# Mutating a minibinder against a DUF600 family protein

The surface covered by the binder lay on a DUF600 family protein from Gammaproteobacteria. It ran across β-strands, their adjoining loops and parts of nearby helices, and offered aromatic rings, charged side chains and exposed backbone groups.

Target sequence: MDMTIDDVYAGIGQQIADAISDDWSEAWLFVEFFEDAANFKGEYNSNSERKFFKVGYKAYKSFKKLYEITTEGESNRWNRAKFTLYPTGKFNINFEWDQDLADEIAANS

Starting binder, 83 residues: MTIEELAKELAEIAYKFIKENPEISIKKEKELHEEFKKAFPNIDILLKIAKQIYLLSSSSNPEAPLTLEEIAQIIKEILEDEQ

The predicted pose of the binder on its target:
């Protein structure tokens, strides 16, 4: 059964929400994507304090699926993403191509 | 050896390596791969494991580093996914 992009977004949001144990007002997952792996930084605000959360291999699988969906046809490549989540379940996602990151990876291959 | 046993062995190697090498570096990724190969020279997905563990561990903020058990679970999931 093929997952829709909405299913993927919902799964990412659930992973973020599950990773946060306090009251929170806004959360972010910053992603560097390397096709065969990913780097994640999770941050959230709780009582005016910036805190951090972790994600694991399941998050990588989610973003790999998202990459496959969003780059169908190869016209929309990205290597950075920012997923923003609110406690209401509202979210926003931004994609970026960072050429300096791509060049650094190529230089160290 | 079971997948769980292999994941624990690799996790112990990775956990020690990451504690000794906390800075992010593609060069350190390759070094972790070499440590895995010393212990398990006949396993061919060790580069994928090293890359994923190092990136996930390096991106953990200093207040909540990955534990040995978390690393083992991630490696187990990778091994199961590659079956």
């Amino acid at each position: 059964m093929d997952m829709t992009i909405d299913d993927v977004y919902a799964g990412i949001g659930q992973q973020i929400a599950d990773a946060i144990s306090d009251d929170w007002s806004e959360a972010w997952l910053f992603v560097e994507f390397f096709e065969d792996a990913a780097n994640f930084k999770g941050e959230y605000n709780s009582n005016s304090e910036r805190k951090f959360f972790k994600v694991g291999y399941k998050a990588y699988k989610s973003f790999k699926k998202l990459y496959e969906i969003t780059t169908e046809g190869e016209s929309n490549r990205w290597n950075r993403a920012k997923f923003t989540l609110y406690p209401t379940g509202k979210f926003n996602i931004n994609f970026e191509w960072d050429q300096d990151l791509a060049d650094e990876i190529a230089a160290n291959s | 050896m079971t997948i769980e046993e292999l994941a624990k062995e690799l996790a112990e190697i990775a956990y020690k390596f990451i504690k000794e090498n906390p800075e992010i570096s593609i060069k350190k990724e390759k070094e972790l791969h070499e440590e895995f190969k010393k212990a398990f020279p006949n396993i061919d997905i060790l580069l994928k494991i090293a890359k994923q563990i190092y990136l996930l561990s390096s991106s953990s903020n200093p207040e909540a580093p990955l534990t040995l058990e978390e690393i083992a679970q991630i490696i187990k999931e990778i091994l199961e996914d590659e079956q």

Every structure and outcome here came from computation rather than laboratory measurement. Each mutant was made from, and compared with, the best design so far, called the parent. All mutations were in the binder.

## Lysine 30 to serine, glutamine 52 to histidine

Binder Lys30 hydrogen-bonded to the backbone of target Asn108, and binder Gln52 lay against target Ala37, Tyr57 and Tyr60. The mutant was predicted to bind more weakly and was dropped. Its placement was uncertain, but serine may have been too short to reach Asn108.

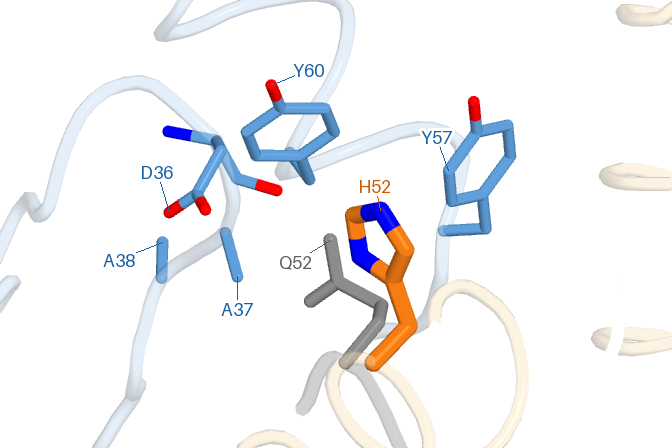
Glutamine 52 to histidine near target Ala37, Tyr57 and Tyr60, with the old side chain gray, the new one orange and target residues blue. The close-ups each come from a single predicted structure, whose polar contacts are dashed; the text counts only contacts that most of the models share.

## Lysine 30 to tyrosine, aspartate 81 to serine

Both binder residues made hydrogen bonds, Lys30 from helix 2 to target Asn108 and Asp81 from helix 4 to target Tyr57. These mutations were expected to reduce affinity greatly, and the parent stayed. No reliable complex emerged, perhaps because both bonds were disturbed together.

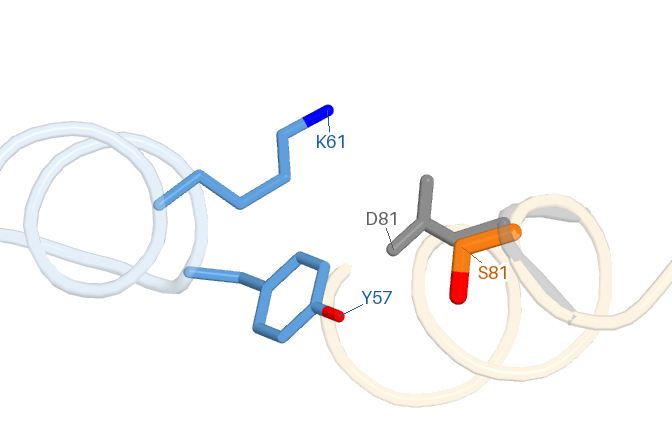
Aspartate 81 to serine, overlaid on the parent's pose, near target Tyr57 and Lys61.

## Glutamine 52 to glycine, leucine 55 to phenylalanine, glutamate 63 to lysine

Next to Gln52 on binder helix 3, Leu55 nestled among target Phe34, Ala37, Ala38 and Asn39. The binder's loop residue Glu63 touched target Phe52. Weaker binding was predicted, so the mutant was set aside. Its contacts were unresolved, although glycine can destabilize a helix and phenylalanine may have crowded the leucine site.

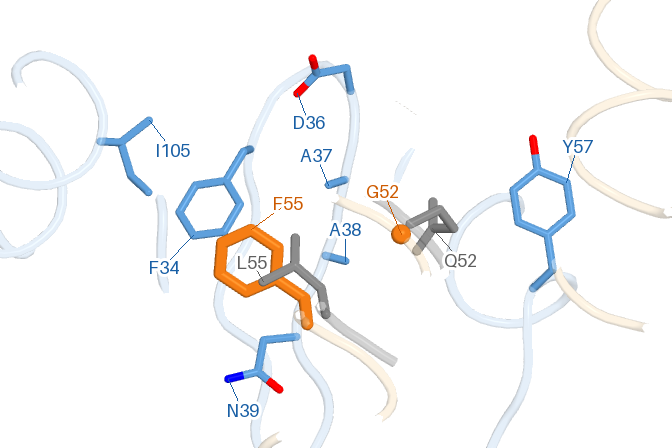
Leucine 55 to phenylalanine and glutamine 52 to glycine near target Phe34, Ala37 and Tyr57.

## Glutamine 52 to tryptophan, serine 59 to histidine, aspartate 81 to phenylalanine

Binder Gln52 and Asp81 both met target Tyr57, while binder Ser59 hydrogen-bonded to the backbone of target Phe40. Predicted affinity fell sharply, and the parent was retained. The mutant could not be placed with confidence; possibly the new rings needed more room than the surface allowed.

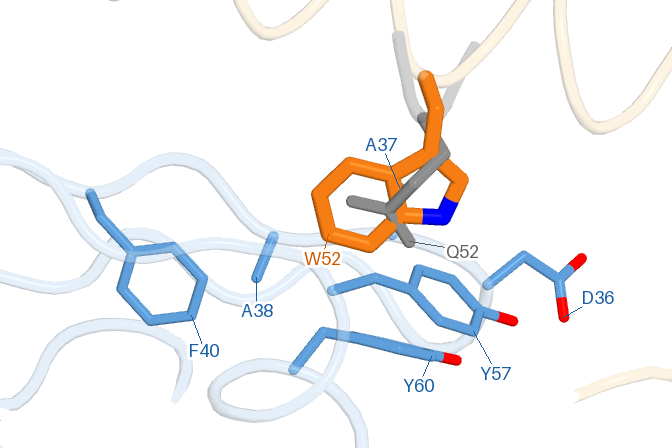
Glutamine 52 to tryptophan near target Ala37, Phe40, Tyr57 and Tyr60.

## Leucine 55 to valine, glutamate 77 to aspartate, aspartate 81 to tyrosine

Binder Leu55 covered the patch around target Phe34, and binder Glu77 and Asp81 rested on target Tyr57. This mutant was predicted to bind more weakly and was not kept. Its geometry was doubtful, but valine and aspartate may have fallen short of their partners.

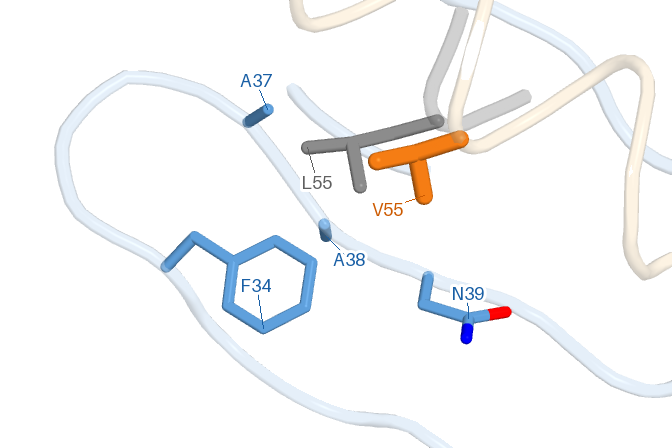
Leucine 55 to valine near target Phe34, Ala37, Ala38 and Asn39.

## Glutamine 52 to serine, serine 59 to threonine, glutamate 63 to lysine

In the parent, Gln52, Ser59 and Glu63 touched target Tyr57, Phe40 and Phe52, respectively. A large loss of affinity was expected, leaving the parent in place. Without a dependable bound structure, no particular contact explained the loss.

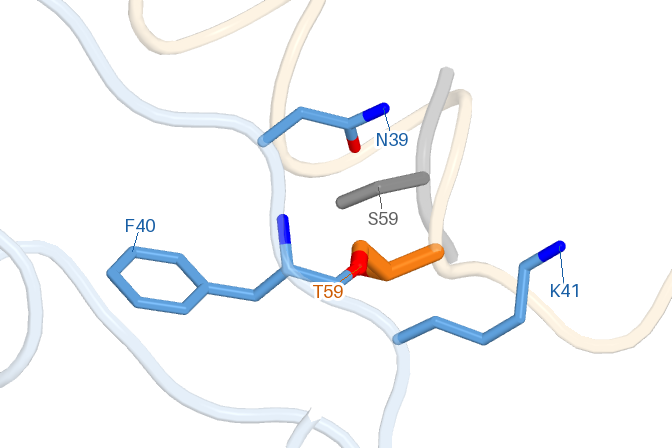
Serine 59 to threonine near target Asn39, Phe40 and Lys41.

## Leucine 55 to isoleucine, alanine 64 to tyrosine, glutamate 77 to tryptophan

Binder Leu55 and Glu77 lay against target Phe34 and Tyr57, respectively, and the backbone of binder Ala64 hydrogen-bonded to target Lys54. The mutant was predicted to bind far more weakly and was discarded. Added bulk or altered branching may have spoiled the fit, though the modelled complex was too uncertain to tell.

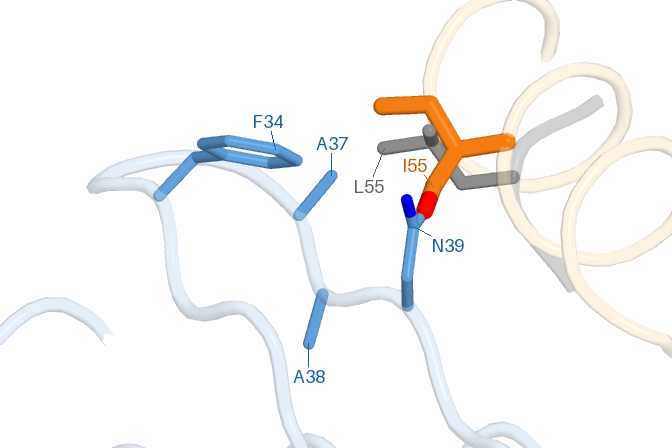
Leucine 55 to isoleucine near target Phe34, Ala37, Ala38 and Asn39.

## Glutamine 52 to asparagine, proline 65 to glutamate, leucine 66 to phenylalanine

Binder Gln52 touched target Ala37, Tyr57 and Tyr60. In the binder's loop, Pro65 made a backbone hydrogen bond to target Lys54, which Leu66 only grazed. The mutant was predicted to bind far more tightly and became the parent.

Binder Asn52 lost target Tyr60 but hydrogen-bonded to the backbone of target Asp36. In the loop, Glu65 kept the bond to Lys54 and Phe66 settled against that lysine, while binder Ser59 and Ala64 lost their hydrogen bonds. An aromatic ring suits lysine's long, positively charged side chain and may have helped, but the three contributions could not be separated.

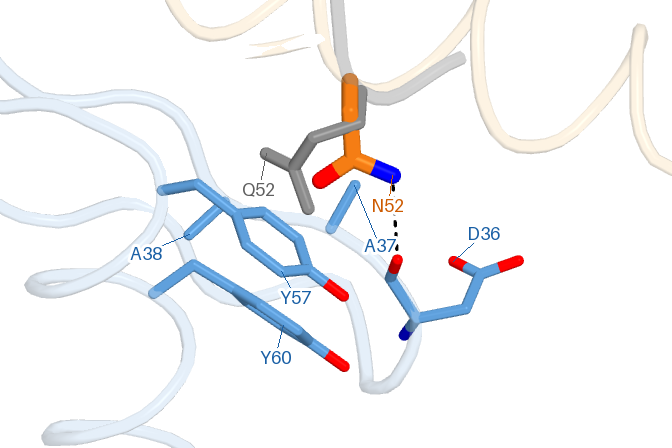
Glutamine 52 to asparagine near target Asp36, Ala37, Tyr57 and Tyr60.

## Asparagine 52 to threonine, alanine 64 to tyrosine

Binder Asn52 bonded to target Asp36 and touched target Ala37 and Tyr57; binder Ala64 leaned on target Lys54. Predicted affinity was essentially unchanged, and the parent remained. Thr52 kept only the Tyr57 contact, whereas Tyr64 reached target Lys41, Gly42 and Phe52 and hydrogen-bonded to the Gly42 backbone. Binder Asn61 lost target Phe52. Gains and losses may have cancelled.

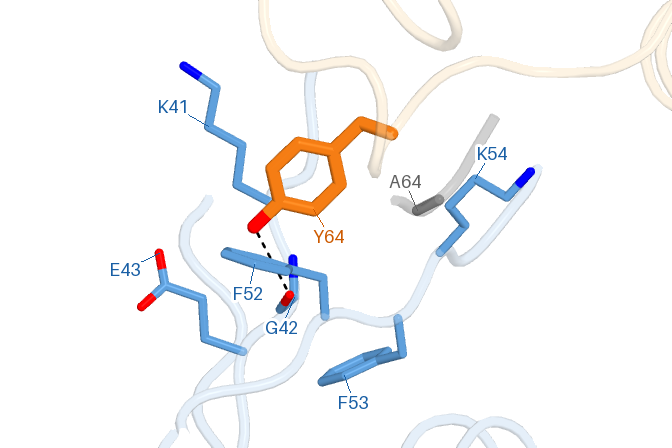
Alanine 64 to tyrosine near target Lys41, Gly42, Phe52 and Lys54.

## Asparagine 52 to glutamine, glutamine 73 to lysine

Binder Asn52 held the backbone of target Asp36, while Gln73 on binder helix 4 had no lasting target contact. The pair of mutations was expected to enhance affinity and was carried forward. The restored Gln52 kept the hydrogen bond and regained target Tyr60, plausibly through its longer reach. Binder Ile26 and Glu77 picked up target Phe34 and Tyr57, respectively, and binder Ala64 left target Lys54. Lys73 found no steady partner, though an indirect effect remained possible.

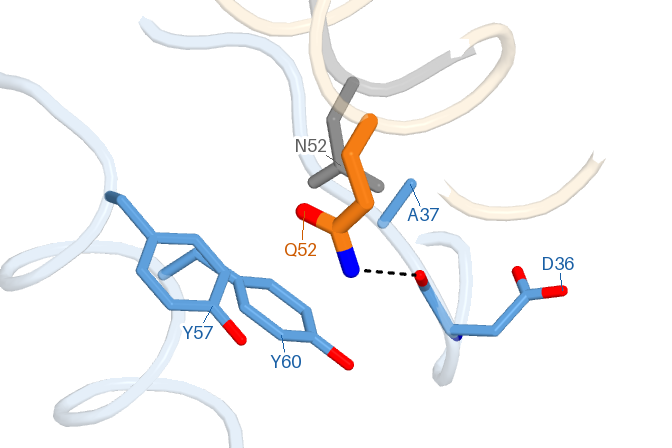
Asparagine 52 to glutamine near target Asp36, Ala37, Tyr57 and Tyr60.

## Glutamate 29 to glutamine, serine 60 to aspartate

Neither Glu29 on binder helix 2 nor Ser60 in the binder's loop touched the target consistently. The mutant was predicted to bind more tightly and replaced the parent. Gln29 merely brushed target Asn108, as Asp60 did target Lys41. Binder Ile26 lost target Asn108, and binder Gln52 lost target Tyr57 and Tyr60. These contacts did not explain the gain, although attraction between Asp60 and Lys41 may have contributed.

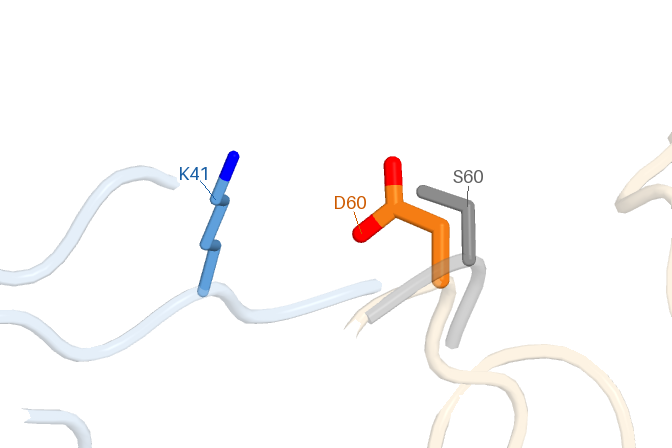
Serine 60 to aspartate near target Lys41.

## Glutamine 52 to arginine, isoleucine 78 to leucine

Binder Gln52 bonded to target Asp36 and touched target Ala37; binder Ile78 sat on target Tyr57. Much weaker binding was predicted, and the parent stood. Leu78 still met Tyr57. Arg52 kept the backbone bond and added a hydrogen bond to target Tyr60, but approached target Lys64, while binder Lys51 lost Ala37. Repulsion between the positive charges may have outweighed the new bond.

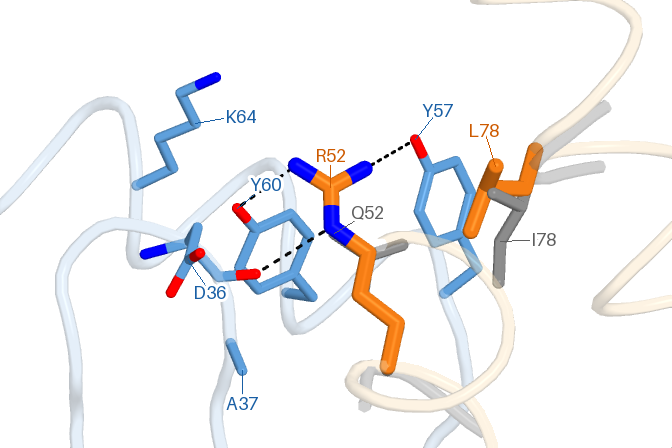
Glutamine 52 to arginine and isoleucine 78 to leucine near target Asp36, Tyr57, Tyr60 and Lys64.

## Isoleucine 26 to lysine, asparagine 61 to aspartate

Binder Ile26 lay against target Phe34 and Glu104, and binder Asn61 against target Phe52. The mutations were expected to reduce affinity greatly and were dropped. Lys26 kept Phe34 and formed a salt bridge with target Glu32 but lost Glu104; Asp61 still touched Phe52. The contacts gave no clear explanation, though stripping water from the new charges may have been costly.

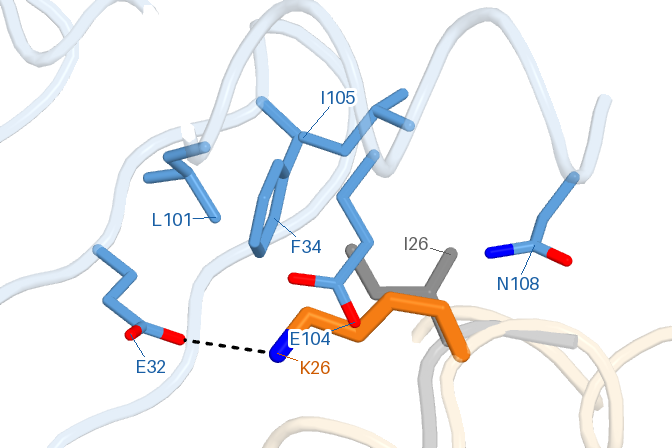
Isoleucine 26 to lysine near target Glu32, Phe34 and Glu104.

## Lysine 51 to arginine, glutamate 63 to aspartate, glutamate 65 to aspartate

Binder Lys51 lay along target Asp36 and Ala37, forming a salt bridge with the aspartate. Binder Glu63 touched target Phe52, and the backbone of binder Glu65 bonded to target Lys54. Predicted binding weakened, so the parent was kept. The salt bridge and backbone bond survived, but Arg51 lost its packing and Asp63 scarcely reached Phe52. Conserving charge was apparently insufficient when shape changed.

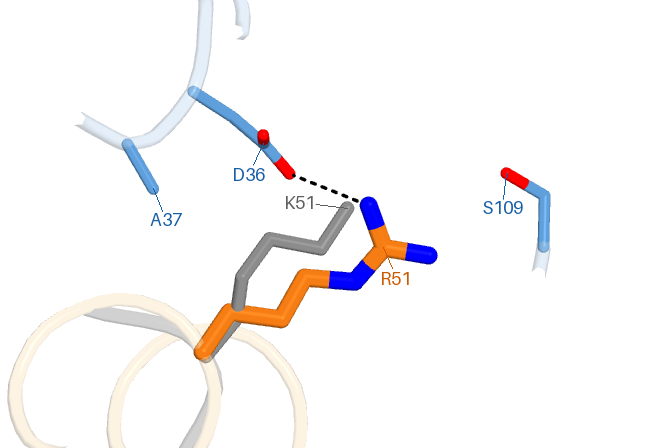
Lysine 51 to arginine near target Asp36, Ala37 and Ser109.

## Glutamine 52 to phenylalanine, isoleucine 74 to glutamine, aspartate 81 to methionine

Binder Gln52 bonded to target Asp36, and binder Ile74 skimmed target Gly56 and Tyr57. Binder Asp81 hydrogen-bonded to Tyr57 and by now formed a salt bridge with target Lys61. The mutant was predicted to bind far more weakly and was set aside.

The new phenylalanine spread over target Ala37, Gly56, Tyr57 and Tyr60, Gln74 bonded to the Tyr57 backbone, and Met81 touched target Tyr57, Lys58 and Lys61. These gains probably failed to repay the lost polar bonds of binder Gln52, Asp81 and, farther away, Lys30.

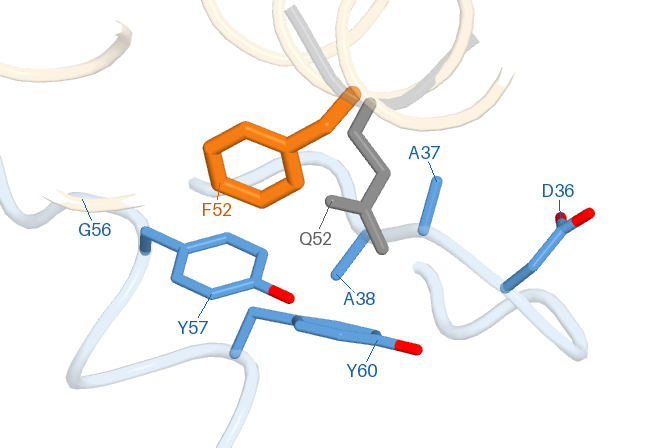
Glutamine 52 to phenylalanine near target Ala37, Gly56, Tyr57 and Tyr60.

## Glutamate 34 to serine, phenylalanine 66 to lysine

Glu34 on binder helix 2 had no regular target partner, whereas binder Phe66 rested on target Lys54. A steep drop in affinity was predicted, and neither mutation was kept. No trustworthy complex was obtained. Placing a positive charge beside Lys54 was the likelier cause, although serine could also have loosened the helix.

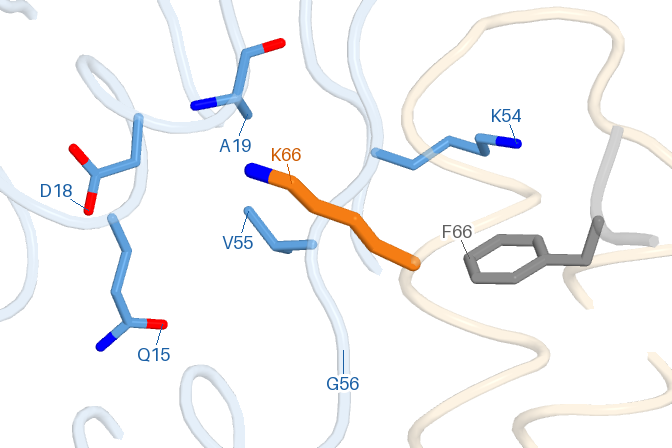
Phenylalanine 66 to lysine, overlaid on the parent's pose, near target Lys54, Val55 and Gly56.

## Isoleucine 26 to tryptophan, leucine 55 to lysine, glutamate 63 to isoleucine

Binder Ile26 and Leu55 shared target Phe34, and binder Glu63 met target Phe52. This combination was expected to reduce affinity severely, so the parent stayed. The binding mode was unresolved, but lysine would plausibly suit the nonpolar leucine site poorly.

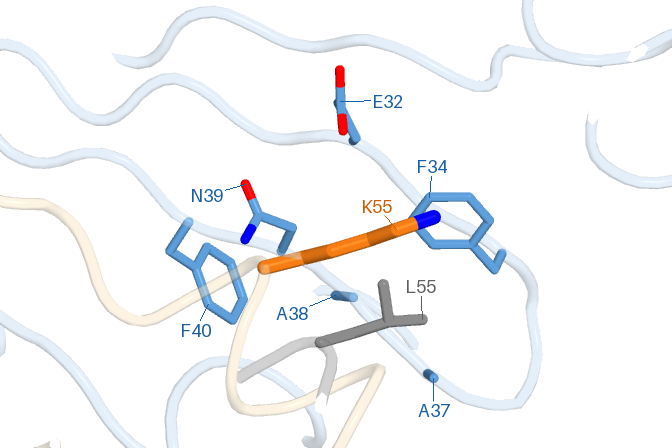
Leucine 55 to lysine, overlaid on the parent's pose, near target Phe34, Ala37 and Asn39.

## Leucine 56 to methionine, glutamate 77 to arginine

Leu56 on binder helix 3 fitted against target Phe40, Gly56 and Tyr57, and binder Glu77 also touched that tyrosine. The mutant was predicted to bind much more weakly and was discarded. Its position was uncertain; methionine may have fitted less snugly, or arginine may have been repelled by the target's lysines.

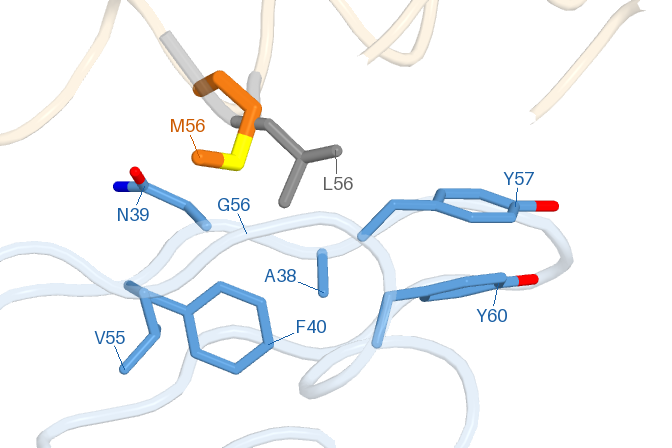
Leucine 56 to methionine near target Phe40, Gly56 and Tyr57.

## Leucine 55 to isoleucine, isoleucine 74 to valine, aspartate 81 to glutamine

Binder Leu55 touched target Phe34 and Ala37 and made a backbone hydrogen bond to target Asn39. Binder Ile74 grazed target Gly56 and Tyr57, and binder Asp81 engaged target Tyr57 and Lys61. Predicted affinity fell greatly, and the parent was retained. Ile55 preserved the leucine's contacts, but Val74 lost touch with the target and binder Leu56 left Tyr57. Gln81 still lay on Tyr57 without the hydrogen bond or salt bridge, a likely source of the loss.

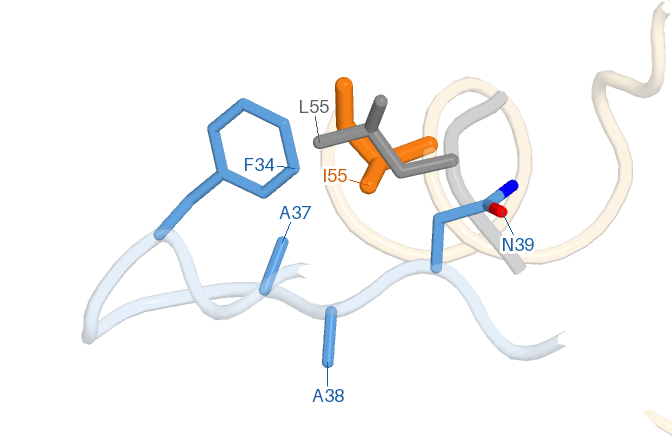
Leucine 55 to isoleucine beside target Phe34, Ala37, Ala38 and Asn39.

## The final design and what the target favors

The best design carried glutamate 29 to glutamine, serine 60 to aspartate, proline 65 to glutamate, leucine 66 to phenylalanine and glutamine 73 to lysine. It was predicted to bind far more tightly than the starting binder, with a confidently modelled interface.

Final sequence: MTIEELAKELAEIAYKFIKENPEISIKKQKELHEEFKKAFPNIDILLKIAKQIYLLSSSDNPEAEFTLEEIAKIIKEILEDEQ

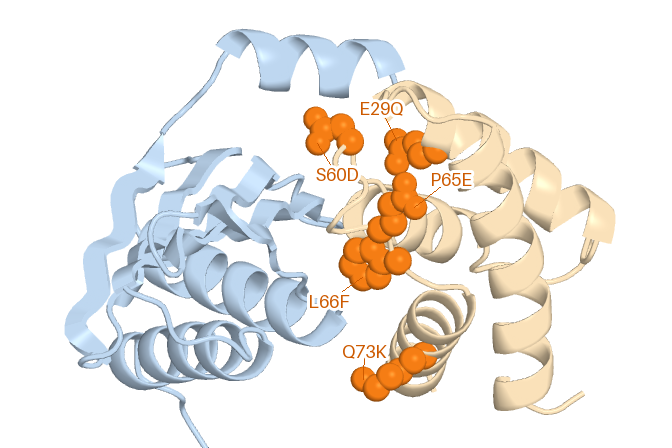
The final complex, with the target pale blue, the binder pale orange and side chains that differ from the start as orange spheres.

Because mutations always came in groups, preferences at single positions remained inferences. The predictions favored aliphatic binder residues on the target's aromatic rings: Ile26 and Leu55 on Phe34, Leu56 on Phe40 and Tyr57, and Ile78 on Tyr57. Around these they favored polar side chains of matching length and charge, with binder Lys51 and Gln52 at target Asp36, binder Lys30 at target Asn108, and binder Asp81 at target Tyr57 and Lys61. Binder Glu63 and Glu77 supplied the reach to target Phe52 and Tyr57. Target Lys54 was best served by the binder's aromatic Phe66, acidic Glu70 and backbone at position 65.

The predictions disfavored mutants that put positive charge near target Lys54 or Lys64, placed lysine against target Phe34, or replaced binder Leu55, Glu63 or Asp81. Extra packing did not appear to compensate for giving up well-placed hydrogen bonds and salt bridges.